# Side-chain preferences at a minibinder interface with a bacterial SRPBCC protein

The target was a bacterial SRPBCC domain-containing protein, possibly represented here by a single domain.

Target sequence: MMVNTHMNHGMLTATRDVAVDQQTAFDAWSLLEHRRKWFAGPGWTEIERAQDFRVGGSEVAHGAFPDGIETIYQARYHRIDNGHRLIYDFDMTVAGQPFSVSLASAEFTPGANGTVITYIEQGIFFAPEYDAESRAKGTEGLMDQFALYVSRAFT

Starting binder, 66 residues: MSEKEKELEKKLLKIKNMTNEEEKEKYLFKVMKEFPGSFFAILRIVKKNFSSEERSFFYKVFFFIF

Structure prediction before any mutation:
């Protein structure tokens, strides 16, 4: 007897220091021209990306993994405090099946040597084998890619 | 579990004996190409057979999906 045990709920936080000012970090995180360079997993090949960067706008990232499985990331912007904070929701579809839905925020604050980005996500994960700990581990890798991109592109 | 899925599981388990991250990544991509449409089977196999710490490798490779 109980609630649906094949869905997982959870929350994760990840932080990085980057050696650039807040506006630069915000732009590198948020804008498609930068995002497409770091917001991609190893081995993932882009099919389509699009962005309408405004409150009420959206982002799409559509691509495929080496086994041929296609993924679709779709996000919707709820709040944009230029240079400071971005709040959005997103869903993931894998092989045509809904996989997860999340609410996310990225916050940009002063750090000792530049900017601290704090990413917080709350999610519902539809596959029983995948939970917030799974997402957190993947997010650490993605945040490393972001930090590397910023380092190489702006310093 | 099908014969294909048993073969997939056997190949993925070889990753436990690897220490080099680039080698593990290249090997995983090779296995994924060999087994088209295998993502969900890989996810099940990883959950069943790999420790929480070992799974970190897989979730980092697969992050953009998730």
């Amino acid at each position: 007897m109980m609630v649906n045990t094949h869905m997982n709920h959870g929350m994760l936080t990840a932080t990085r220091d980057v050696a650039v000012d807040q506006q630069t970090a915000f732009d590198a995180w948020s804008l498609l021209e930068h995002r497409r360079k770091w917001f991609a997993g190893p081995g993932w090949t882009e099919i389509e990306r699009a962005q309408d960067f405004r409150v009420g706008g959206s982002e799409v990232a559509h691509g495929a993994f080496p086994d041929g499985i296609e993924t679709i990331y779709q996000a919707r912007y709820h709040r944009i405090d230029n240079g400071h904070r971005l709040i959005y929701d997103f869903d993931m579809t894998v092989a045509g099946q809904p996989f997860s839905v999340s609410l996310a925020s990225a916050e940009f604050t002063p750090g000792a040597n530049g900017t601290v980005i704090t990413y917080i996500e709350q999610g519902i994960f539809f596959a029983p084998e995948y939970d917030a700990e799974s997402r957190a581990k993947g997010t650490e890798g993605l945040m490393d890619q972001f930090a590397l991109y910023v380092s190489r592109a702006f310093t | 579990m099908s014969e294909k899925e048993k073969e997939l599981e056997k190949k993925l388990l070889k990753i436990k004996n690897m220490t080099n991250e680039e080698e593990k990544e290249k090997y995983l991509f090779k296995v994924m190409k060999e087994f088209p449409g295998s993502f969900f089977a890989i996810l099940r196999i990883v959950k069943k057979n790999f420790s929480s710490e070992e799974r970190s490798f897989f979730y980092k490779v697969f992050f953009f999906i998730f």

The target site comprised largely hydrophobic strand residues, including Phe65, Met92, Val94 and Phe99, a helical stretch from Glu133 to Leu142, and loops around Pro42, Asp67 and Glu129. The binder met it with helices 2, 3 and 4 and a C-terminal tail. All structures and outcomes described here came from computational prediction and scoring of the interface, not from experiment. Each mutant was made from, and compared with, the best design so far, termed the current lead.

## The tail and helix 4

The first mutation was Ile65 to Pro, at a tail position that rested against target Phe65 and Val94. Predicted affinity increased, and the mutant became the current lead. Pro65 now lay against target Phe39, while the binder's own Phe39 reached target Phe65. Proline restricts the backbone and may have favored a better-fitting tail conformation.

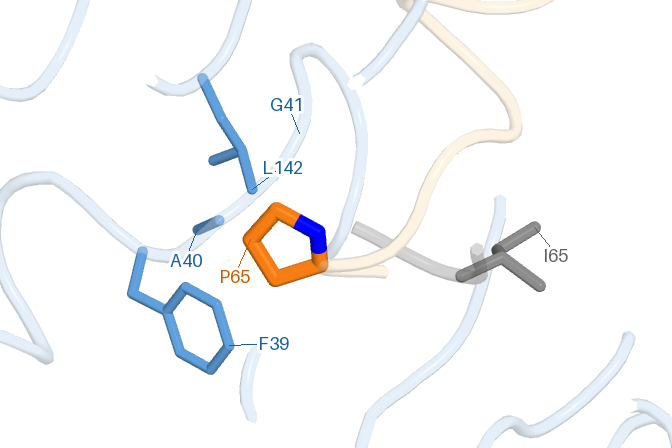
Ile65 to Pro near target Phe39, Ala40, Gly41 and Leu142, with the old binder overlaid on the new pose (old side chain gray, new orange, target blue). Throughout, dashed lines are the polar contacts of just the one model drawn; the text goes by what most predictions agree on, which may be fewer bonds.

Ser52 to Asn, Lys60 to Ala and Phe66 to Tyr were then combined. Ser52 had hydrogen-bonded to target Glu133 and Lys137, Lys60 had grazed Pro42 and Gly138, and Phe66 had contacted target Phe39 and Met92. The mutant scored below the current lead. Asn52 lost the bonds to Lys137, while Tyr66 extended to target Tyr73, Phe90 and Leu142. Either the lost bonds or a hydroxyl in greasy surroundings could have been costly.

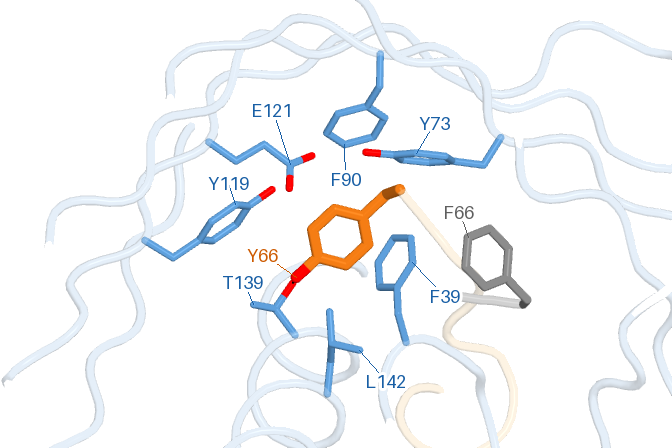
Phe66 to Tyr near target Phe39, Tyr73, Phe90 and Leu142, with the old binder overlaid on the new pose.

Another mutant paired Lys60 to Arg, at the edge of the site, with Phe64 to Pro, removing a ring that touched target Phe39 and Met92. Its rank was essentially unchanged. Arg60 reached target Gly141 and Pro64 only brushed target Phe65, suggesting that the ring was dispensable.

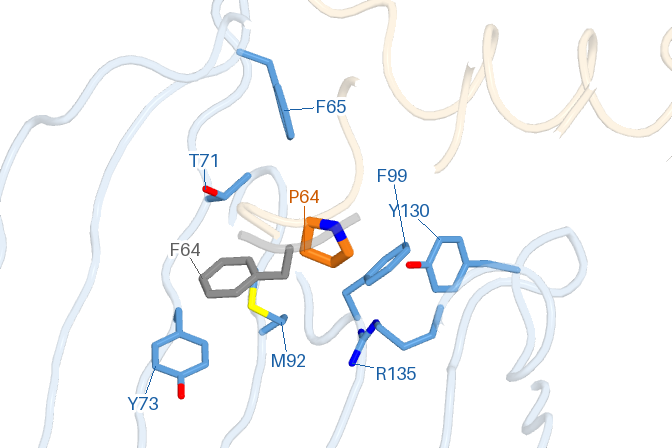
Phe64 to Pro near target Phe65, Thr71, Met92 and Phe99.

## Helix 2 and the target loops

Phe29 to Ser, Met32 to Asn and Lys33 to Trp altered the face that covered target Pro42, Gly43 and Phe65 through Asp67. The combination was computed to be strongly unfavorable. No reliable bound arrangement emerged, so new contacts could not be assigned. Making two hydrophobic side chains polar may have removed essential packing, although the bulky tryptophan could also have interfered.

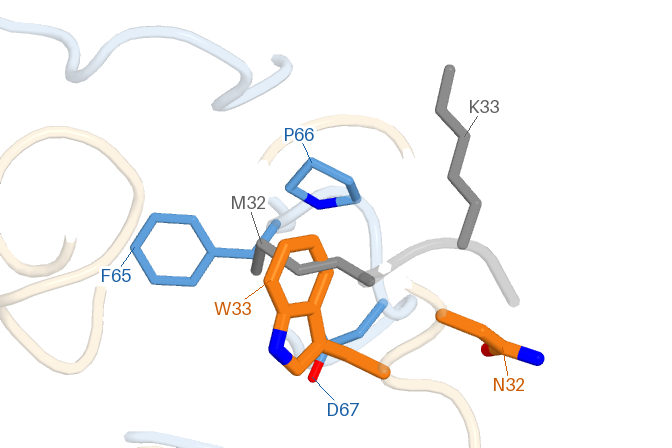
Lys33 to Trp and Met32 to Asn, laid onto the earlier design's pose beside target Phe65, Pro66 and Asp67.

Glu25 to Asp, Phe29 to Met and Phe35 to Asp came next. Glu25 had touched target Pro42, Phe29 had spanned Pro42, Gly43 and Pro66, and Phe35 had skimmed Asp67. Predicted affinity decreased. Asp25 made no stable contact, Met29 lost Pro66, and Asp35 placed a negative charge near target Asp67. Reduced loop coverage and repulsion were both plausible causes.

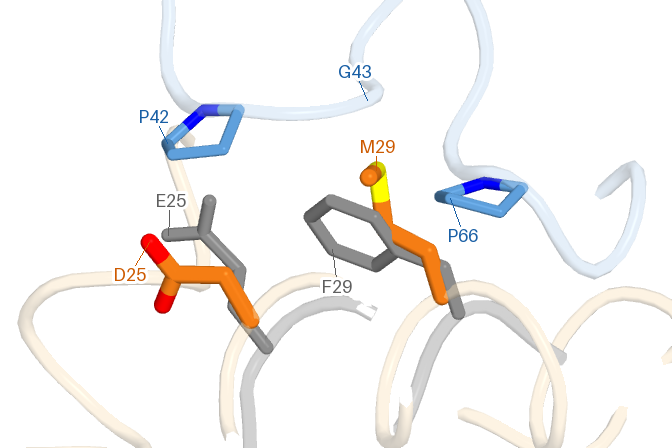
Phe29 to Met and Glu25 to Asp beside target Pro42, Gly43 and Pro66.

## Helix 3 and the hydrophobic center

Phe40 to Ile, Arg44 to Phe and Phe63 to Tyr were tested together. Phe40 had lain on target Val94 and Phe99, Arg44 on Glu129, and Phe63 on Arg135, Gly138, Thr139 and Leu142. This mutant ranked far worse. Tyr63 gained a hydrogen bond to target Gln145, but Ile40 scarcely reached Phe99, binder Phe39 lost that ring, and Phe44 offered Glu129 no complementary charge. The new bond apparently could not offset these changes.

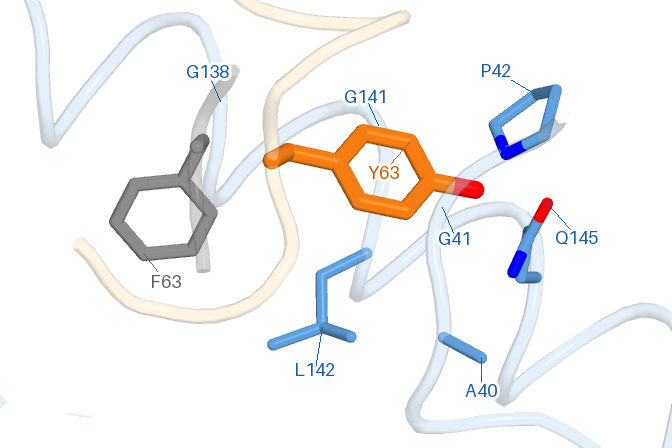
Phe63 to Tyr among target Gly41, Pro42, Gly138, Leu142 and Gln145.

Met32 to Ile, Leu43 to Ile and Phe63 to Leu affected contacts with target Phe65 through Asp67, Phe99, and the helix around Gly138, respectively. Predicted affinity fell sharply. Ile32 lost Phe65, Ile43 moved from Phe99 to Glu129, and Leu63 only skimmed Tyr130. Binder Gly37 also lost its backbone hydrogen bond to target Asp67, although Lys47 gained a salt bridge to target Asp131. Side-chain shape therefore seemed to matter beyond hydrophobicity alone.

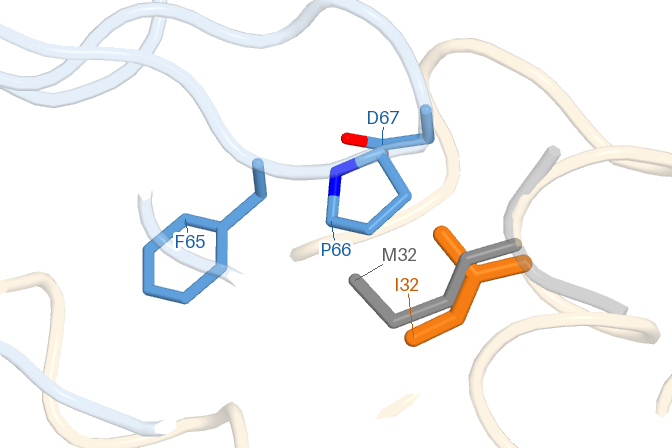
Met32 to Ile beside target Phe65, Pro66 and Asp67.

Lys60 to Arg was next paired with Phe62 to Leu. The old side chains had lightly touched target Pro42 and Gly138, and target Phe65, respectively. The mutant scored level with the current lead. Arg60 reached Gly141 and Leu62 remained marginal, consistent with both positions being peripheral.

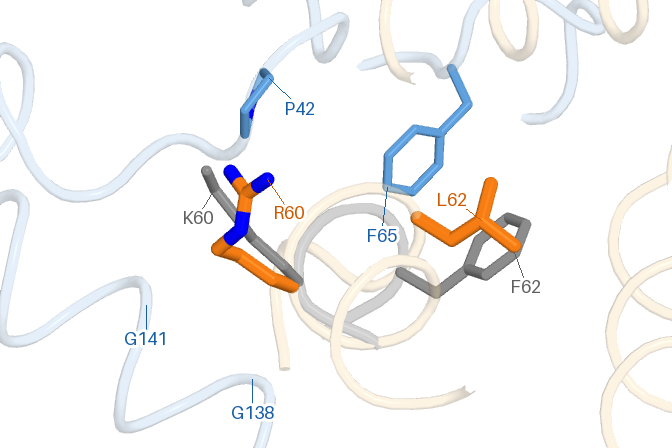
Lys60 to Arg and Phe62 to Leu near target Pro42, Phe65, Gly138 and Gly141.

The single mutation Phe39 to Lys replaced a binder ring nestled among target Phe65, Ile69, Val94 and Phe99. It scored far below the current lead. Lys39 kept the backbone hydrogen bond to target Asp67 and most of the packing, but both it and binder Leu43 lost Phe99. A charged, flexible chain was probably a poor substitute for a ring in this hydrophobic patch.

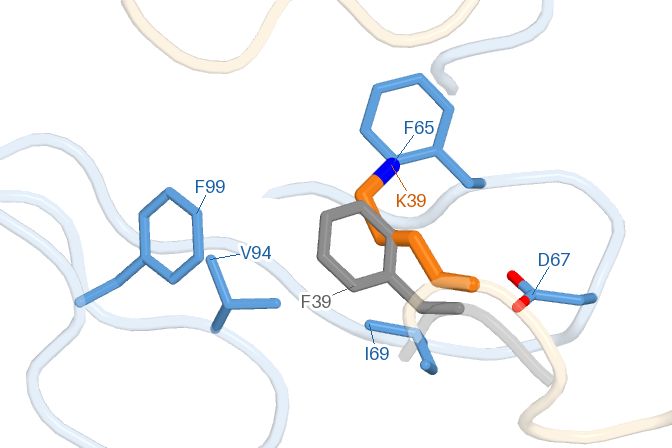
Binder Phe39 to Lys among target Phe65, Asp67, Ile69, Val94 and Phe99.

## The tail and its flanking contacts

Phe63 to Ala and Phe66 to Ser removed one ring from the target helix around Gly138 and another from target Phe39 and Met92. The pair was computed to be favorable and was carried forward. Ala63 formed a backbone hydrogen bond with target Gly41 while still touching Gly138 and Leu142, and Ser66 contacted Phe90, Met92 and Arg135. Binder Phe64 gained target Phe99, and Arg44 formed a salt bridge with target Glu129. Smaller residues may have let the tail settle more closely, though their contributions were not separated.

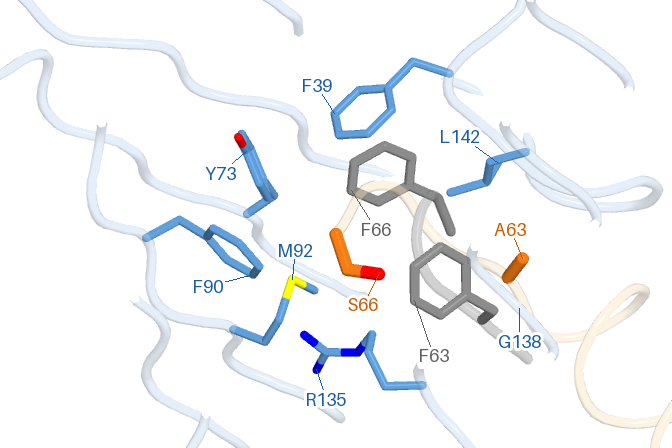
Phe66 to Ser and Phe63 to Ala near target Phe90, Met92, Arg135, Gly138 and Leu142, with the old binder overlaid on the new pose.

In this background, Lys60 to Arg was combined with Phe62 to Tyr. Lys60 now rested on target Gly141, and Phe62 grazed target Phe65. Predicted affinity was about the same. Arg60 kept its contact and Tyr62 met Phe65 more fully, evidently with little net benefit.

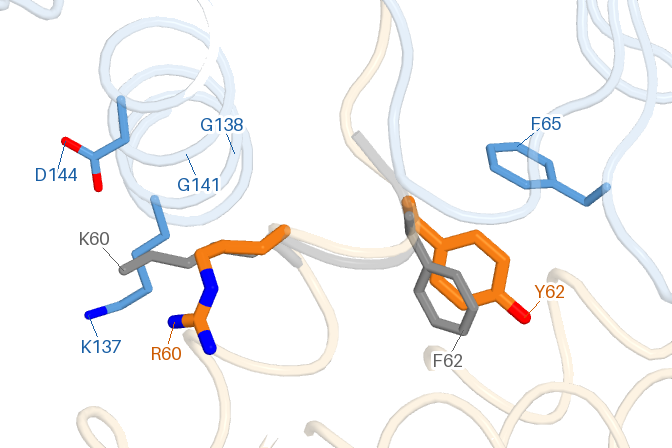
Lys60 to Arg and Phe62 to Tyr near target Phe65, Gly138 and Gly141.

Phe40 to Tyr and Lys47 to Ala changed a ring on target Val94 and Phe99 and a lysine that touched Glu129 and hydrogen-bonded to the Pro128 backbone. The ranking held steady. Tyr40 preserved the packing and bonded to the Val94 backbone, whereas the Pro128 bond and the salt bridge from binder Arg44 disappeared. Gains and losses may have cancelled.

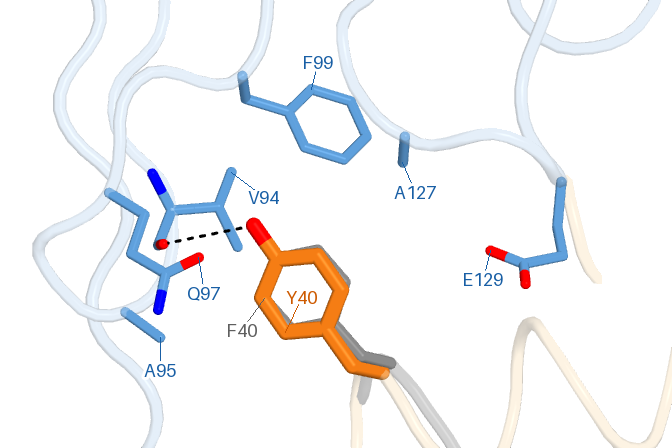
Phe40 to Tyr near target Val94, Ala95 and Phe99.

Lys60 to Arg was also examined alone, at the contact with target Gly141. It was computed to be neutral. Arg60 occupied the same surface, which apparently suited either long, basic side chain.

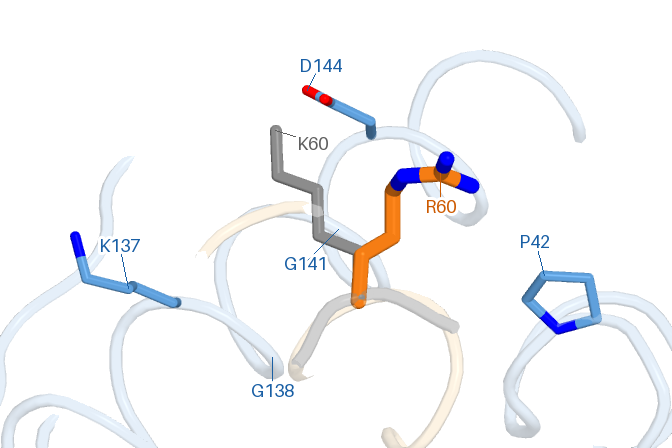
Lys60 to Arg near target Lys137, Gly138, Gly141 and Asp144.

Ser52 to Lys replaced a hydroxyl that bonded to target Glu133. The mutant ranked alongside the current lead. Lys52 formed a salt bridge with Glu133, but such a pair, if exposed to water, may be worth little more than the original bond.

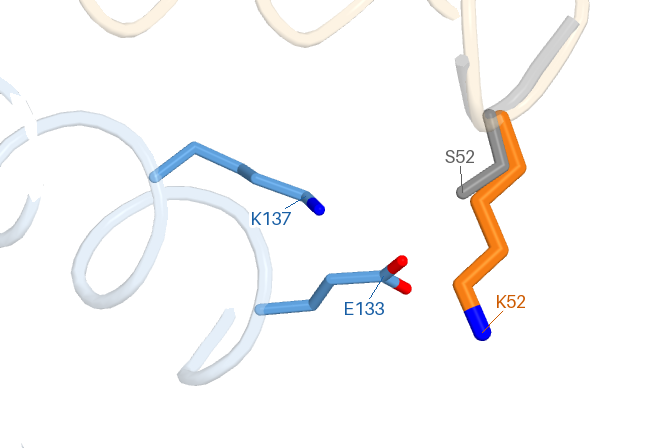
Ser52 to Lys beside target Glu133 and Lys137.

Tyr59 to Phe, Lys60 to Arg and Phe64 to Pro were introduced together. Tyr59 had bonded to target Ser134 and lain against Lys137, Lys60 had touched Gly141, and Phe64 had contacted target Phe65, Thr71, Met92, Val94 and Phe99. This mutant ranked better and became the current lead. Phe59 gave up the hydrogen bond but gained target Tyr130, Arg60 stayed on Gly141, and Pro64 retained Phe65, Thr71 and Met92. Because Arg60 alone had been neutral, the gain probably involved Phe59 packing, a tail stiffened by Pro64, or both. The earlier Arg60 and Pro64 pairing had also been neutral, but in a different tail.

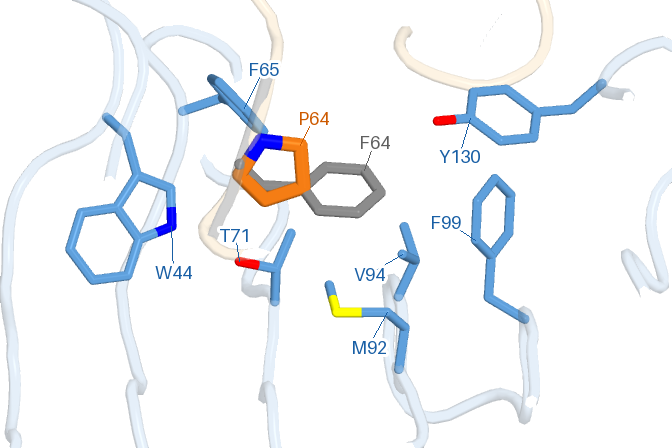
Phe64 to Pro near target Phe65, Thr71, Met92, Val94 and Phe99.

## The rim of the site

Lys33 to Leu changed a helix 2 residue lying against target Pro66. Predicted affinity did not shift appreciably. Leu33 kept the contact, suggesting that it depended on aliphatic carbon rather than charge.

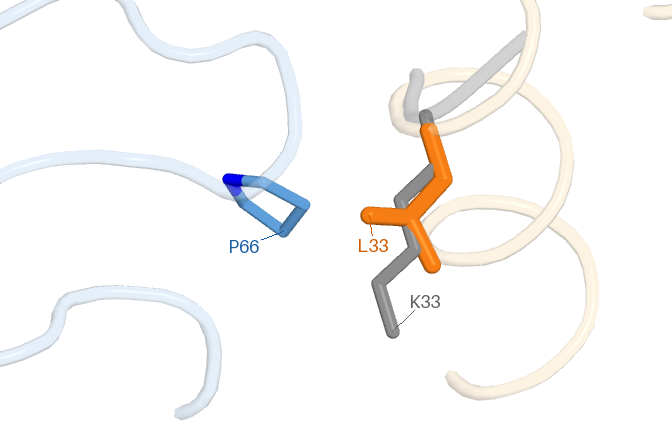
Lys33 to Leu beside target Pro66.

Ser52 to Arg and Phe62 to Leu replaced a serine bonded to target Glu133 and Lys137 and a ring on target Phe65. The mutant scored on a par with the current lead. Arg52 formed a salt bridge with Glu133 and Leu62 kept Phe65, while binder Phe39 and Leu43 lost target Phe99. The contacts did not explain why that loss was tolerated here.

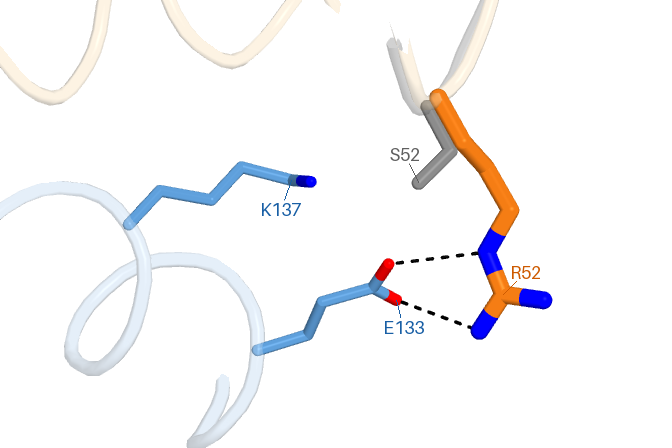
Ser52 to Arg beside target Glu133 and Lys137.

## What the predictions favored

The best design overall carried Tyr59 to Phe, Lys60 to Arg, Phe63 to Ala, Phe64 to Pro, Ile65 to Pro and Phe66 to Ser. It ranked far better than the start, and its interface was predicted with confidence.

Final sequence: MSEKEKELEKKLLKIKNMTNEEEKEKYLFKVMKEFPGSFFAILRIVKKNFSSEERSFFFRVFAPPS

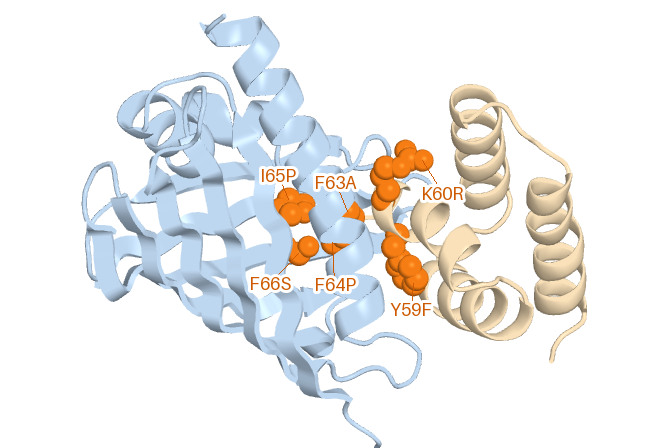
The final complex, with the target pale blue, the binder pale orange and side chains differing from the start as orange spheres.

The predictions favored a hydrophobic center on helix 3, with binder Phe39, an aromatic residue at 40 and Leu43 covering target Val94 and Phe99. On helix 2, they favored Phe29 and Met32 against the target loops around Pro42 and Pro66, next to backbone hydrogen bonds from binder residues 37 to 39 to target Asp67. Of these positions, only 39 was tested alone.

The preferred tail was compact and proline-rich. Ala63 bonded to the target Gly41 backbone, Pro64 and Ser66 met target Met92, and Pro65 sat among target Phe39, Ala40, Trp44, Ala61 and Tyr73. On helix 4, the best design placed Phe59 against target Tyr130, Ser134 and Lys137.

The rim was more permissive, accepting Lys or Leu at binder position 33, Ser, Lys or Arg at 52, Lys or Arg at 60, and Phe, Leu or Tyr at 62. The predictions argued against a buried charge at 39 and, less conclusively, against small polar replacements at 29 and 32, isoleucine at 32, 40 or 43, and bulky residues at 63 and 66.